Design review of an antibody Fv against a HicB family antitoxin

The target is a type II toxin-antitoxin system HicB family antitoxin from Betaproteobacteria, possibly one domain of it, with the sequence: MVTFMAFVRRQADGSCTVEFPDLPGCVAVAAHPEHAGALAGDELARYLAALTQFGEPIPKPSSNAQLAHDPRRGNAELVAFGIDPRLLGLAHALTYHTL

The starting design is an antibody Fv with these heavy-chain and light-chain sequences: VH: EVQLQQSGAELVKPGASVKLSCTASGFTFTSYVIHWVKQRPEQGLEWIGRIFLPVRKAKYDPKFQGKATITADTSSNTAYLQLSSLTSEDTAVYYCARGWSLQYWGQGTTLTVSS VL: DIVLTQSQKFMSTSVGDRVSVTCKASQNVGSYLAWYQQKPGQSPKALIYSAKYQQSGVPDRFTGSGSGTDFTLTISNVQSEDLAEYFCQQDYSTPYTFGGGTKLEIK

Structure prediction before any mutation:
Amino acid sequence: MVTFMAFVRRQADGSCTVEFPDLPGCVAVAAHPEHAGALAGDELARYLAALTQFGEPIPKPSSNAQLAHDPRRGNAELVAFGIDPRLLGLAHALTYHTL
Amino acid sequence: EVQLQQSGAELVKPGASVKLSCTASGFTFTSYVIHWVKQRPEQGLEWIGRIFLPVRKAKYDPKFQGKATITADTSSNTAYLQLSSLTSEDTAVYYCARGWSLQYWGQGTTLTVSS
Amino acid sequence: DIVLTQSQKFMSTSVGDRVSVTCKASQNVGSYLAWYQQKPGQSPKALIYSAKYQQSGVPDRFTGSGSGTDFTLTISNVQSEDLAEYFCQQDYSTPYTFGGGTKLEIK
């Protein structure tokens, strides 16, 4: 199990954004906040699968403690997302192998 | 907000090459993937490929391999689609889109290939 | 390549009605299906991603359902501005592919 922390923010229009500080550009936007967890999980899985597809190393996740004081956090809620490394291929194909 | 501004219409001769651009703003709130899509009235929407910006590597529909080249310049937040050896079949509107599920679309660039 | 079939090329409805646009995939795509609206002379606009999640700014009357091979975009309380063509698209595996579209006419 690999865990990435995310910054979760409510926007003025009622939507919710989830941003992974260790994964530049890994962002999910949920029109309804109750969907934010599932959508962010999907985005995380797709991002990591793409790194694997191109043979790129997965960044080492920052800890909760490191990110709690990160200036980029602002007023964001800090939420943990776990992903099973064996499932990293699901966003691309059923036959994709984790490595 | 997220905006994708595409380059202006192009009129080119058969056999030439063209490079279309797509400049993103609001970048920090979207995923690092840019897609290119071709639209013709009778053939509908066709996915050309995508570039995964963190590593600047592209993946293509095999039908566009050799025809299309997707690149990016992260310093200017701009993705490019180059089309080579143009024929009348390349006459279309070309869109860029951001996000794994193509959540944000540019306004489109009309390419006309004519003698 | 995964083929997406929208069996209804044209549909006609009235303001206030409920309409459903269907999309059938040639193989299991899980929940990796999106819906787009394209009004005449405009670029596509994302409505639904991951089969059922609304894009921000999309009215609640647009809902998506289904998984695997059978997917539905439902428009409840249809409005005159919903006159458009609707496309499904799979992002399960490359090459990503689109349905042929369904043109919705409002009486």
């Amino acid at each position: 199990m690999v865990t990435f922390m995310a910054f979760v923010r409510r926007q003025a229009d009622g939507s919710c954004t989830v941003e992974f500080p260790d994964l530049p550009g890994c962002v999910a936007v949920a029109a309804h906040p109750e969907h934010a967890g599932a959508l962010a999980g999907d985005e995380l899985a797709r991002y990591l699968a793409a790194l694997t597809q191109f043979g790129e190393p997965i960044p080492k996740p920052s800890s909760n403690a490191q990110l709690a004081h990160d200036p980029r956090r602002g007023n964001a809620e800090l939420v943990a997302f776990g992903i099973d490394p064996r499932l990293l291929g699901l966003a691309h194909a059923l036959t994709y192998h984790t490595l | 907000e997220v905006q994708l501004q595409q380059s202006g219409a192009e009129l080119v001769k058969p056999g030439a090459s063209v490079k279309l651009s797509c400049t993103a703003s609001g970048f920090t709130f979207t995923s690092y993937v840019i897609h290119w899509v071709k639209q013709r009235p009778e053939q509908g929407l066709e996915w050309i490929g995508r570039i995964f910006l963190p590593v600047r590597k592209a993946k293509y529909d095999p039908k566009f391999q050799g025809k299309a080249t997707i690149t990016a310049d992260t310093s200017s937040n701009t993705a490019y689609l180059q089309l080579s050896s143009l024929t009348s079949e390349d006459t279309a509107v070309y869109y860029c889109a951001r996000g794994w599920s193509l959540q944000y679309w540019g306004q489109g660039t009309t390419l006309t290939v004519s003698s | 390549d995964i083929v997406l079939t929208q069996s209804q090329k044209f549909m006609s409805t009235s303001v206030g009605d409920r309409v459903s646009v269907t999309c059938k995939a040639s193989q299991n795509v899980g929940s990796y299906l999106a819906w787009y609206q394209q009004k005449p002379g405009q670029s596509p606009k994302a409505l639904i991603y991951s089969a059922k999640y609304q894009q921000s700014g999309v009215p609640d009357r647009f809902t998506g359902s289904g998984s695997g091979t059978d997917f539905t975009l439902t428009i409840s309380n249809v409005q005159s501005e919903d006159l458009a063509e609707y496309f499904c698209q799979q992002d399960y595996s490359t090459p990503y592919t689109f349905g042929g579209g369904t043109k919705l006419e409002i009486k």

Residues are numbered sequentially along each chain, not by an antibody scheme. All structures and binding effects here are computed rather than measured, and they could be mistaken.

The site centres on a helical stretch of the target from His35 to Phe54, with nearby loops carrying Gly25 and Glu56. In the starting design, heavy-chain Phe52 rests against target Tyr47, Ala50, Leu51 and Phe54, and heavy-chain Lys57 pairs with target Glu56. Target Arg46 meets heavy-chain Trp100 and light-chain Tyr32 and Asp91, while light-chain Tyr49 and Tyr53 cover target Leu39. Each mutant is built on and compared with the working design, meaning the best design so far.

The first mutant combines light-chain Tyr32→Asn and Asp91→Glu, and the result is a predicted loss of binding. Beforehand, the CDR-L1 tyrosine lies against target Arg46 and the CDR-L3 aspartate forms a salt bridge with it. The mutant has no reliable docked structure, so its contacts cannot be read. Removing a ring and lengthening the acid may disturb the seat for the arginine, but neither mutation can be blamed individually. Both are dropped.

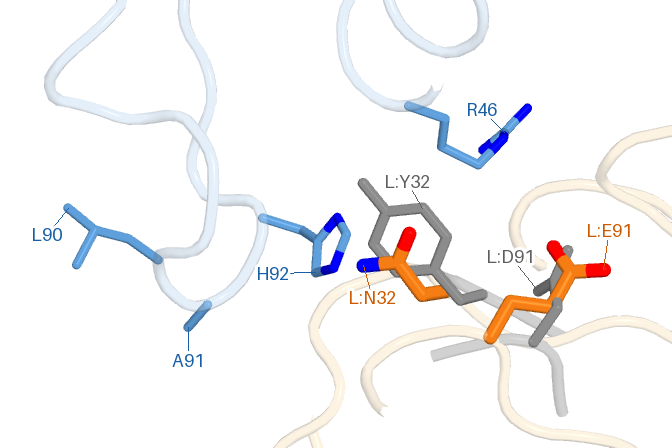
Light-chain Tyr32→Asn and Asp91→Glu near target Arg46, Leu90, Ala91 and His92, with old side chains gray, new ones orange and target residues blue. Only one of the repeated predictions is pictured each time, with dashes for its possible hydrogen bonds; the text follows the consensus of the predictions, so the two can differ.

With light-chain Asp91→Asn and Pro95→His, both in CDR-L3, predicted binding improves. Asn91 gives up the salt bridge to target Arg46, but packs against that residue and hydrogen-bonds to it, including through the backbone. Position 95 has no lasting contact with the target as either proline or histidine. The contacts point toward the asparagine, although this pair alone cannot exclude an effect of the histidine on loop shape. Both mutations enter the working design.

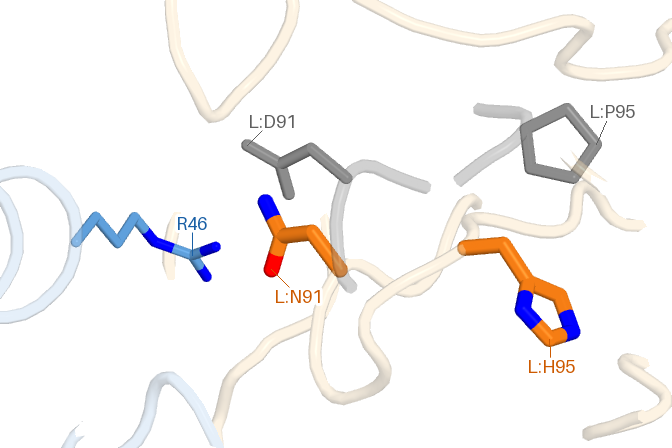
Light-chain Asp91→Asn and Pro95→His, shown with target Arg46.

Light-chain Tyr32→Arg gives a modelled interface that is likely better than that of the working design. By this stage the tyrosine lies against target Arg46 and His92 and hydrogen-bonds to the backbone of target Ala91. Arginine preserves these interactions and adds a salt bridge to target Asp42. Elsewhere, heavy-chain Gln103 gains a hydrogen bond to target Glu43. The new positive charge sits close to target Arg46, but reaching the acid while keeping the packing apparently outweighs the repulsion. Arg32 is carried forward.

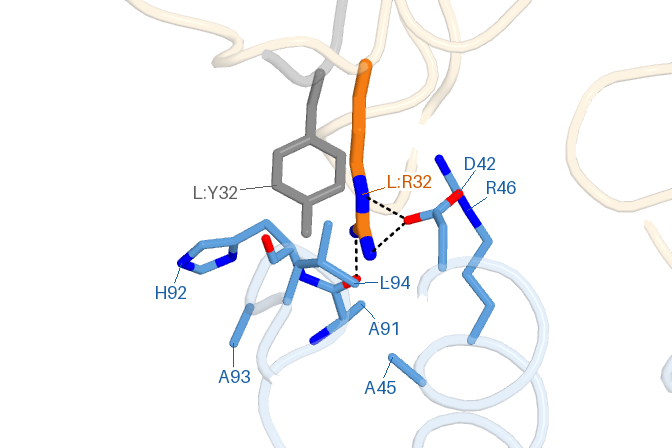
Light-chain Tyr32→Arg among target residues including Asp42, Arg46, Ala91 and His92.

Pairing heavy-chain Tyr32→Asp with Pro54→Leu brings a large loss in predicted binding. In the working design, the CDR-H1 tyrosine rests on target Gly25 and the CDR-H2 proline only grazes target Tyr47. No dependable placement emerges for the mutant. A carboxylate may be poorly suited to this uncharged surface, and replacing proline may loosen CDR-H2, but the two possibilities cannot be separated. Neither mutation is kept.

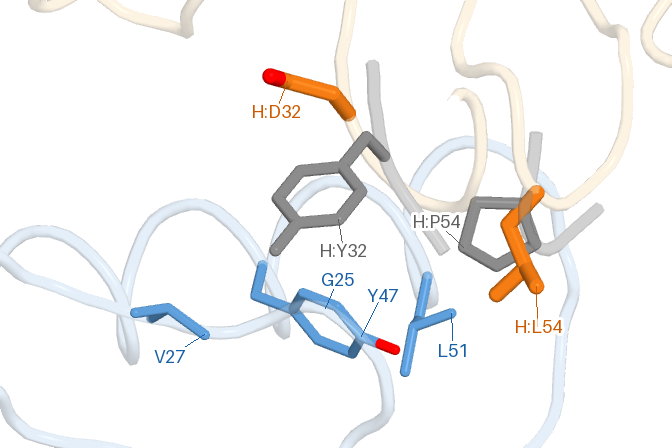
Heavy-chain Tyr32→Asp and Pro54→Leu with target Gly25, Val27, Tyr47 and Leu51.

Heavy-chain Val55→Ile, in CDR-H2, weakens predicted binding. Isoleucine touches target Phe54 and Glu56 just as valine does, and the losses appear among its neighbours. Heavy-chain Phe52 comes away from target Phe54, while heavy-chain Lys57 loses its hydrogen bond to the backbone of that residue and its salt bridge with target Glu56. The extra carbon seems to shift the loop out of its fit, so even a conservative substitution can be costly here. Val55 stays.

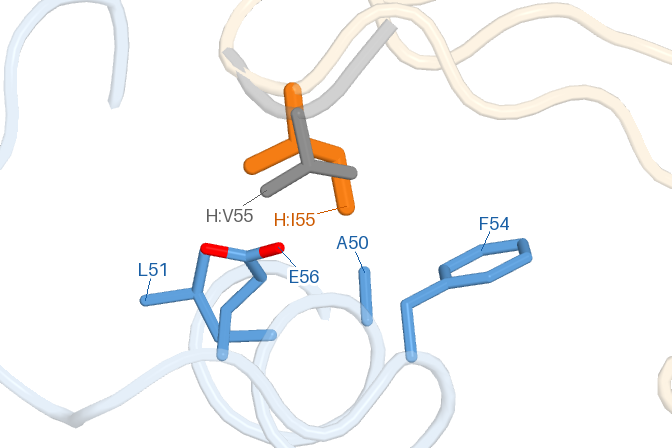
Heavy-chain Val55→Ile beside target Ala50, Leu51, Phe54 and Glu56.

For light-chain Tyr49→Phe, a framework mutation, the modelled interface is likely about as good as that of the working design. Removing the hydroxyl removes a hydrogen bond to the backbone of target Val29, while the ring still lies on target Leu39. This suggests that the nonpolar contact is the useful part, and that the hydrogen bond adds little over what water could supply. The working design is unchanged.

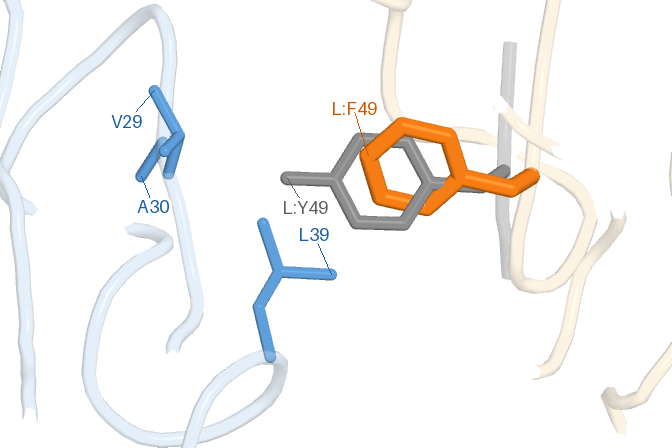
Light-chain Tyr49→Phe with target Val29, Ala30 and Leu39.

Heavy-chain Phe52→Tyr produces a large predicted loss of binding. The CDR-H2 phenylalanine sits in the hydrophobic patch formed by target Tyr47, Ala50, Leu51 and Phe54, and with tyrosine the complex has no trustworthy arrangement. A reasonable inference is that the patch fits the plain ring closely, offering an added hydroxyl neither room nor a partner. The same small chemical difference that hardly matters at light-chain position 49 matters greatly here, and Phe52 is retained.

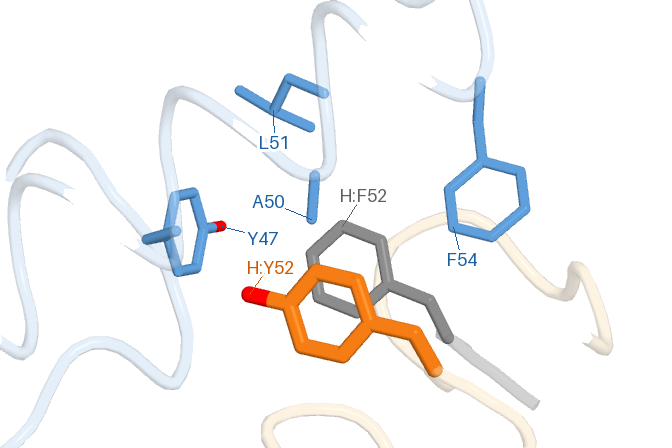
Heavy-chain Phe52→Tyr at target Tyr47, Ala50, Leu51 and Phe54.

Light-chain Asn91→Asp, which restores the starting residue, weakens predicted binding. Aspartate keeps the packing and the backbone hydrogen bond with target Arg46, and trades the other hydrogen bond for a salt bridge. Because light-chain His95 remains in place, this mutant isolates a preference for asparagine. One possible reason is that stripping water from a carboxylate costs more than the ion pair returns. An opposite charge is not automatically the best partner for an arginine, and Asn91 stays.

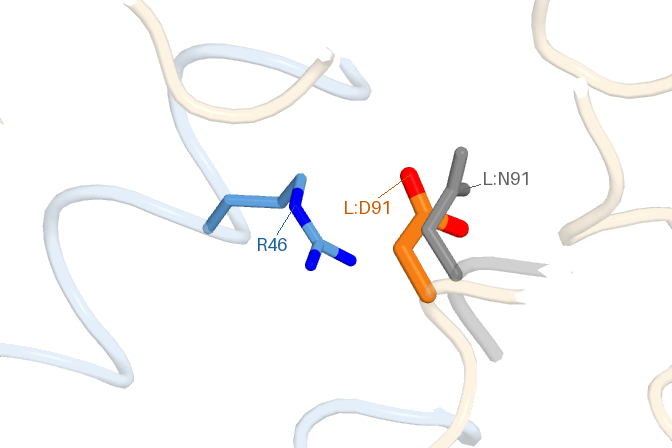
Light-chain Asn91→Asp next to target Arg46.

With light-chain Ser56→Ala, in CDR-L2, the computed interface is likely on a level with that of the working design. Serine only brushes target Asp13, Ser15, Val29 and Ala31, and alanine still brushes the last two. The hydroxyl appears to contribute little at this edge of the site. The mutation is not adopted.

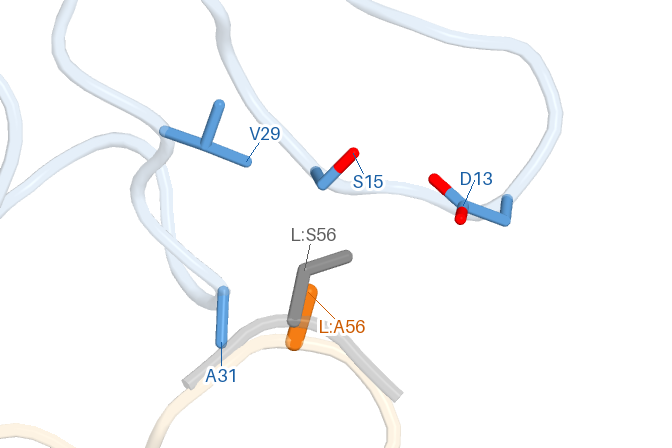
Light-chain Ser56→Ala near target Asp13, Ser15, Val29 and Ala31.

Combining heavy-chain Tyr32→Ile and Phe52→Val with light-chain Asn91→Gln gives a large loss in predicted binding. Ile32 packs against target Tyr47 in place of Gly25. Val52 reaches only target Phe54, giving up Tyr47, Ala50 and Leu51, and Gln91 loses the hydrogen bonds to target Arg46 and scarcely meets it. Heavy-chain Ser31 also leaves target Pro24, and light-chain Tyr53 leaves target Leu39. An underfilled hydrophobic patch and a released arginine are both plausible causes, and the isoleucine cannot be judged in their company. All three mutations are discarded.

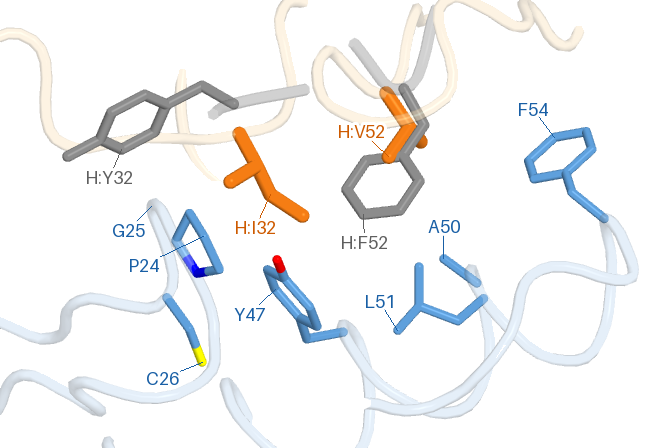
Heavy-chain Phe52→Val and Tyr32→Ile with target residues including Gly25, Tyr47, Ala50, Leu51 and Phe54.

Heavy-chain Tyr32→Val and Ile34→Met, together with light-chain Tyr49→Phe, improve predicted binding. Val32 keeps the contact with target Gly25 and adds one with target Tyr47, so a compact nonpolar side chain may suit the space between them. Position 34, also in CDR-H1, makes no sustained target contact before or after. Phe49 again keeps target Leu39 and gives up the hydrogen bond to target Val29.

The gain comes despite the loss of heavy-chain Ser31 packing on target Pro24 and of the hydrogen bonds from heavy-chain Lys57 to the target Phe54 backbone and from heavy-chain Gln103 to target Glu43. Since Phe49 was about neutral alone, the heavy-chain pair is the likelier source, though neither member is isolated. All three mutations join the working design.

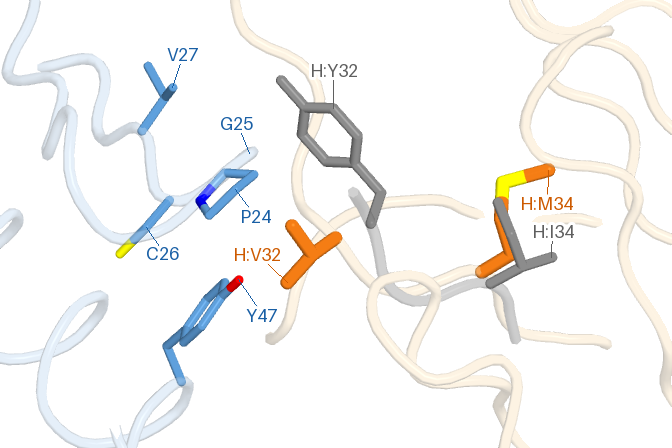
Heavy-chain Tyr32→Val and Ile34→Met with target Pro24, Gly25, Cys26, Val27 and Tyr47.

Light-chain Leu33→Val leaves a modelled interface that is likely comparable to that of the working design. Neither side chain at this CDR-L1 position engages the target consistently. Heavy-chain Lys59 picks up a contact with target Gln53, far from the mutation, without a clear benefit. Leu33 remains.

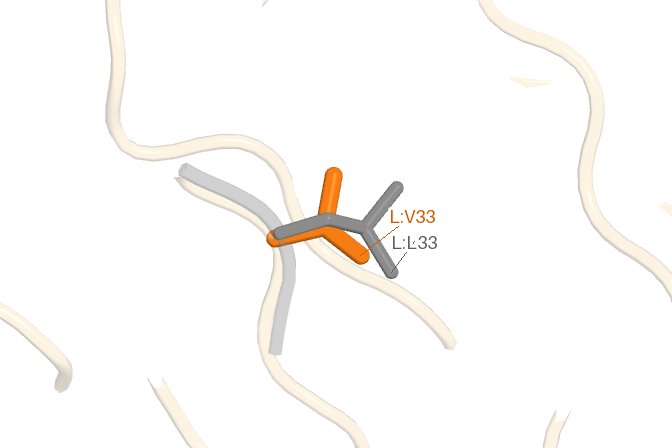
Light-chain Leu33→Val, with no target residue close enough to be drawn.

For light-chain Ser31→Gly, predicted binding is roughly at parity with the working design. This CDR-L1 position has no persistent target contact in either form, and any added backbone freedom seems of little consequence. The serine is kept.

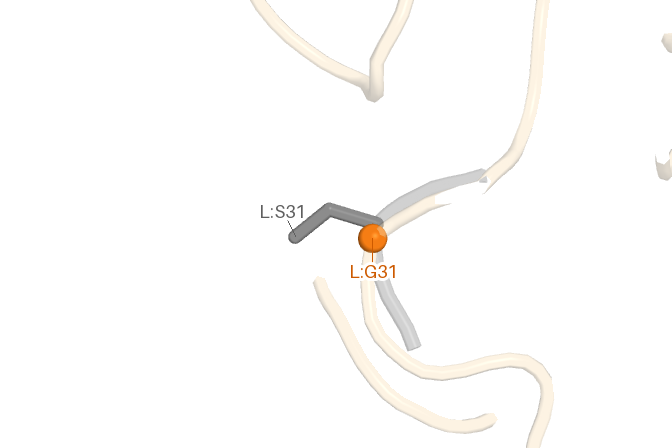
Light-chain Ser31→Gly, with no target residue near enough to appear.

Heavy-chain Phe52→Leu, combined with light-chain Tyr53→Trp and Tyr92→Lys, greatly weakens predicted binding. Leu52 holds target Ala50 and Phe54 but loses Tyr47 and Leu51, and heavy-chain Val55 also comes off target Phe54. In CDR-L2, Trp53 covers target His35 and Leu39 as the tyrosine did. In CDR-L3, Lys92 hardly reaches target His92, which the tyrosine packed against. The loss cannot be assigned to one mutation, but it fits the inference that leucine, like valine, leaves the hydrophobic patch partly uncovered. None of these is carried forward.

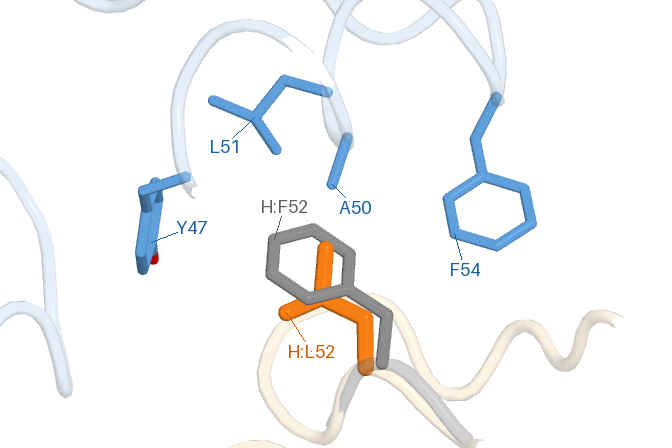
Heavy-chain Phe52→Leu at target Tyr47, Ala50, Leu51 and Phe54.

Heavy-chain Ser31→Phe with light-chain Tyr92→Arg gives a computed interface likely equal to that of the working design. The CDR-H1 serine is in marginal contact with target Gly25, and phenylalanine finds no stable contact at all. Arg92 loses the tyrosine's packing against target His92. Unless the two effects cancel, that packing is dispensable, which also makes Lys92 a less likely cause of the preceding loss. The working design stays as it is.

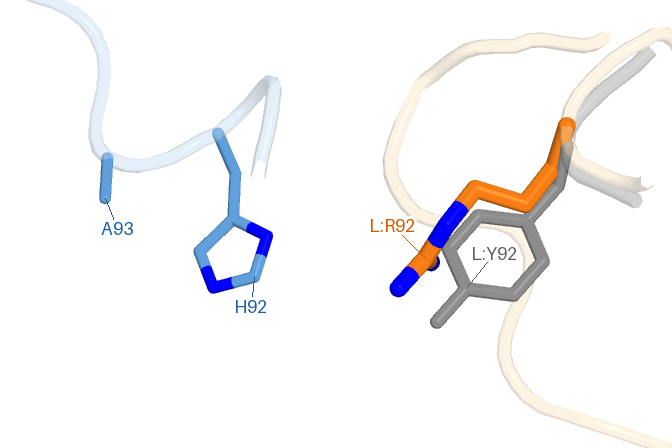
Light-chain Tyr92→Arg near target His92 and Ala93.

Heavy-chain Thr30→Pro yields a gain in predicted binding. Threonine and proline alike only skim target Gly25, so the contacts do not explain the result. Proline restricts the backbone and may help hold CDR-H1 in a suitable shape, but that is conjecture. The mutation is kept.

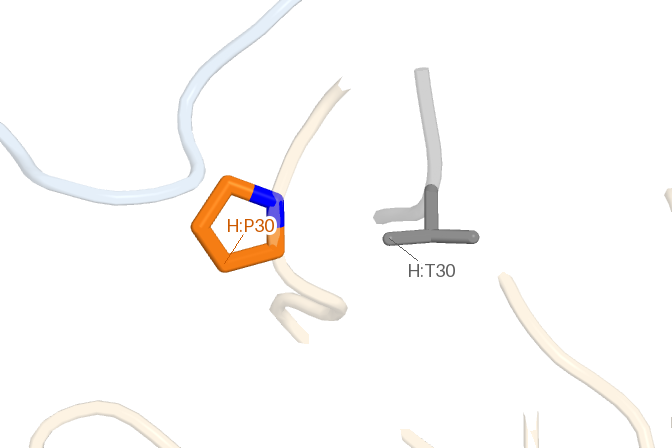
Heavy-chain Thr30→Pro, with the old binder laid onto the new pose and no target residue close enough to be drawn.

This mutant is the best design overall, with a confidently modelled interface and predicted binding far better than at the start. It carries heavy-chain Thr30→Pro, Tyr32→Val and Ile34→Met, and light-chain Tyr32→Arg, Tyr49→Phe, Asp91→Asn and Pro95→His.

Its sequences are: VH: EVQLQQSGAELVKPGASVKLSCTASGFTFPSVVMHWVKQRPEQGLEWIGRIFLPVRKAKYDPKFQGKATITADTSSNTAYLQLSSLTSEDTAVYYCARGWSLQYWGQGTTLTVSS VL: DIVLTQSQKFMSTSVGDRVSVTCKASQNVGSRLAWYQQKPGQSPKALIFSAKYQQSGVPDRFTGSGSGTDFTLTISNVQSEDLAEYFCQQNYSTHYTFGGGTKLEIK

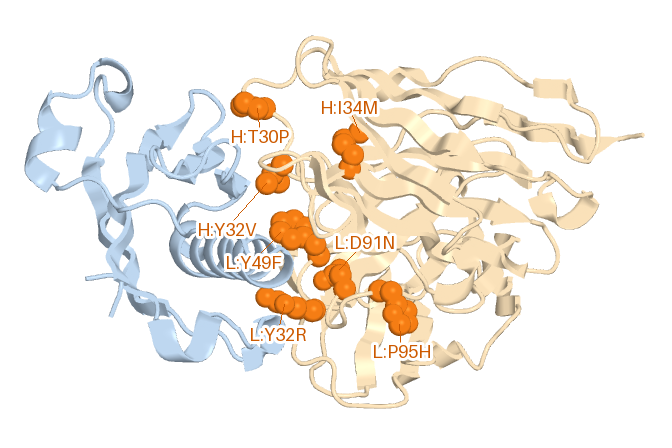
The whole final complex, with the target pale blue, the binder pale orange and side chains that differ from the start as orange spheres.

The predictions favor a binder that closely covers target Tyr47, Ala50, Leu51 and Phe54 with phenylalanine at heavy-chain position 52. Beside it, they favor valine at heavy-chain position 55, which leaves heavy-chain Lys57 paired with target Glu56. Around target Arg46, they favor neutral asparagine at light-chain position 91, with heavy-chain Trp100 packed alongside and arginine at light-chain position 32 reaching target Asp42. Target Leu39 is served by either phenylalanine or tyrosine at light-chain position 49. In CDR-H1, proline is favored at position 30, and valine at position 32, adopted along with Met34, spans target Gly25 and Tyr47.

The predictions argue against tyrosine at heavy-chain position 52, isoleucine at heavy-chain position 55 and aspartate at light-chain position 91. Smaller aliphatic residues at heavy-chain position 52, aspartate at heavy-chain position 32 and longer side chains at light-chain position 91 also warrant caution, although each appears only in combinations predicted to bind worse.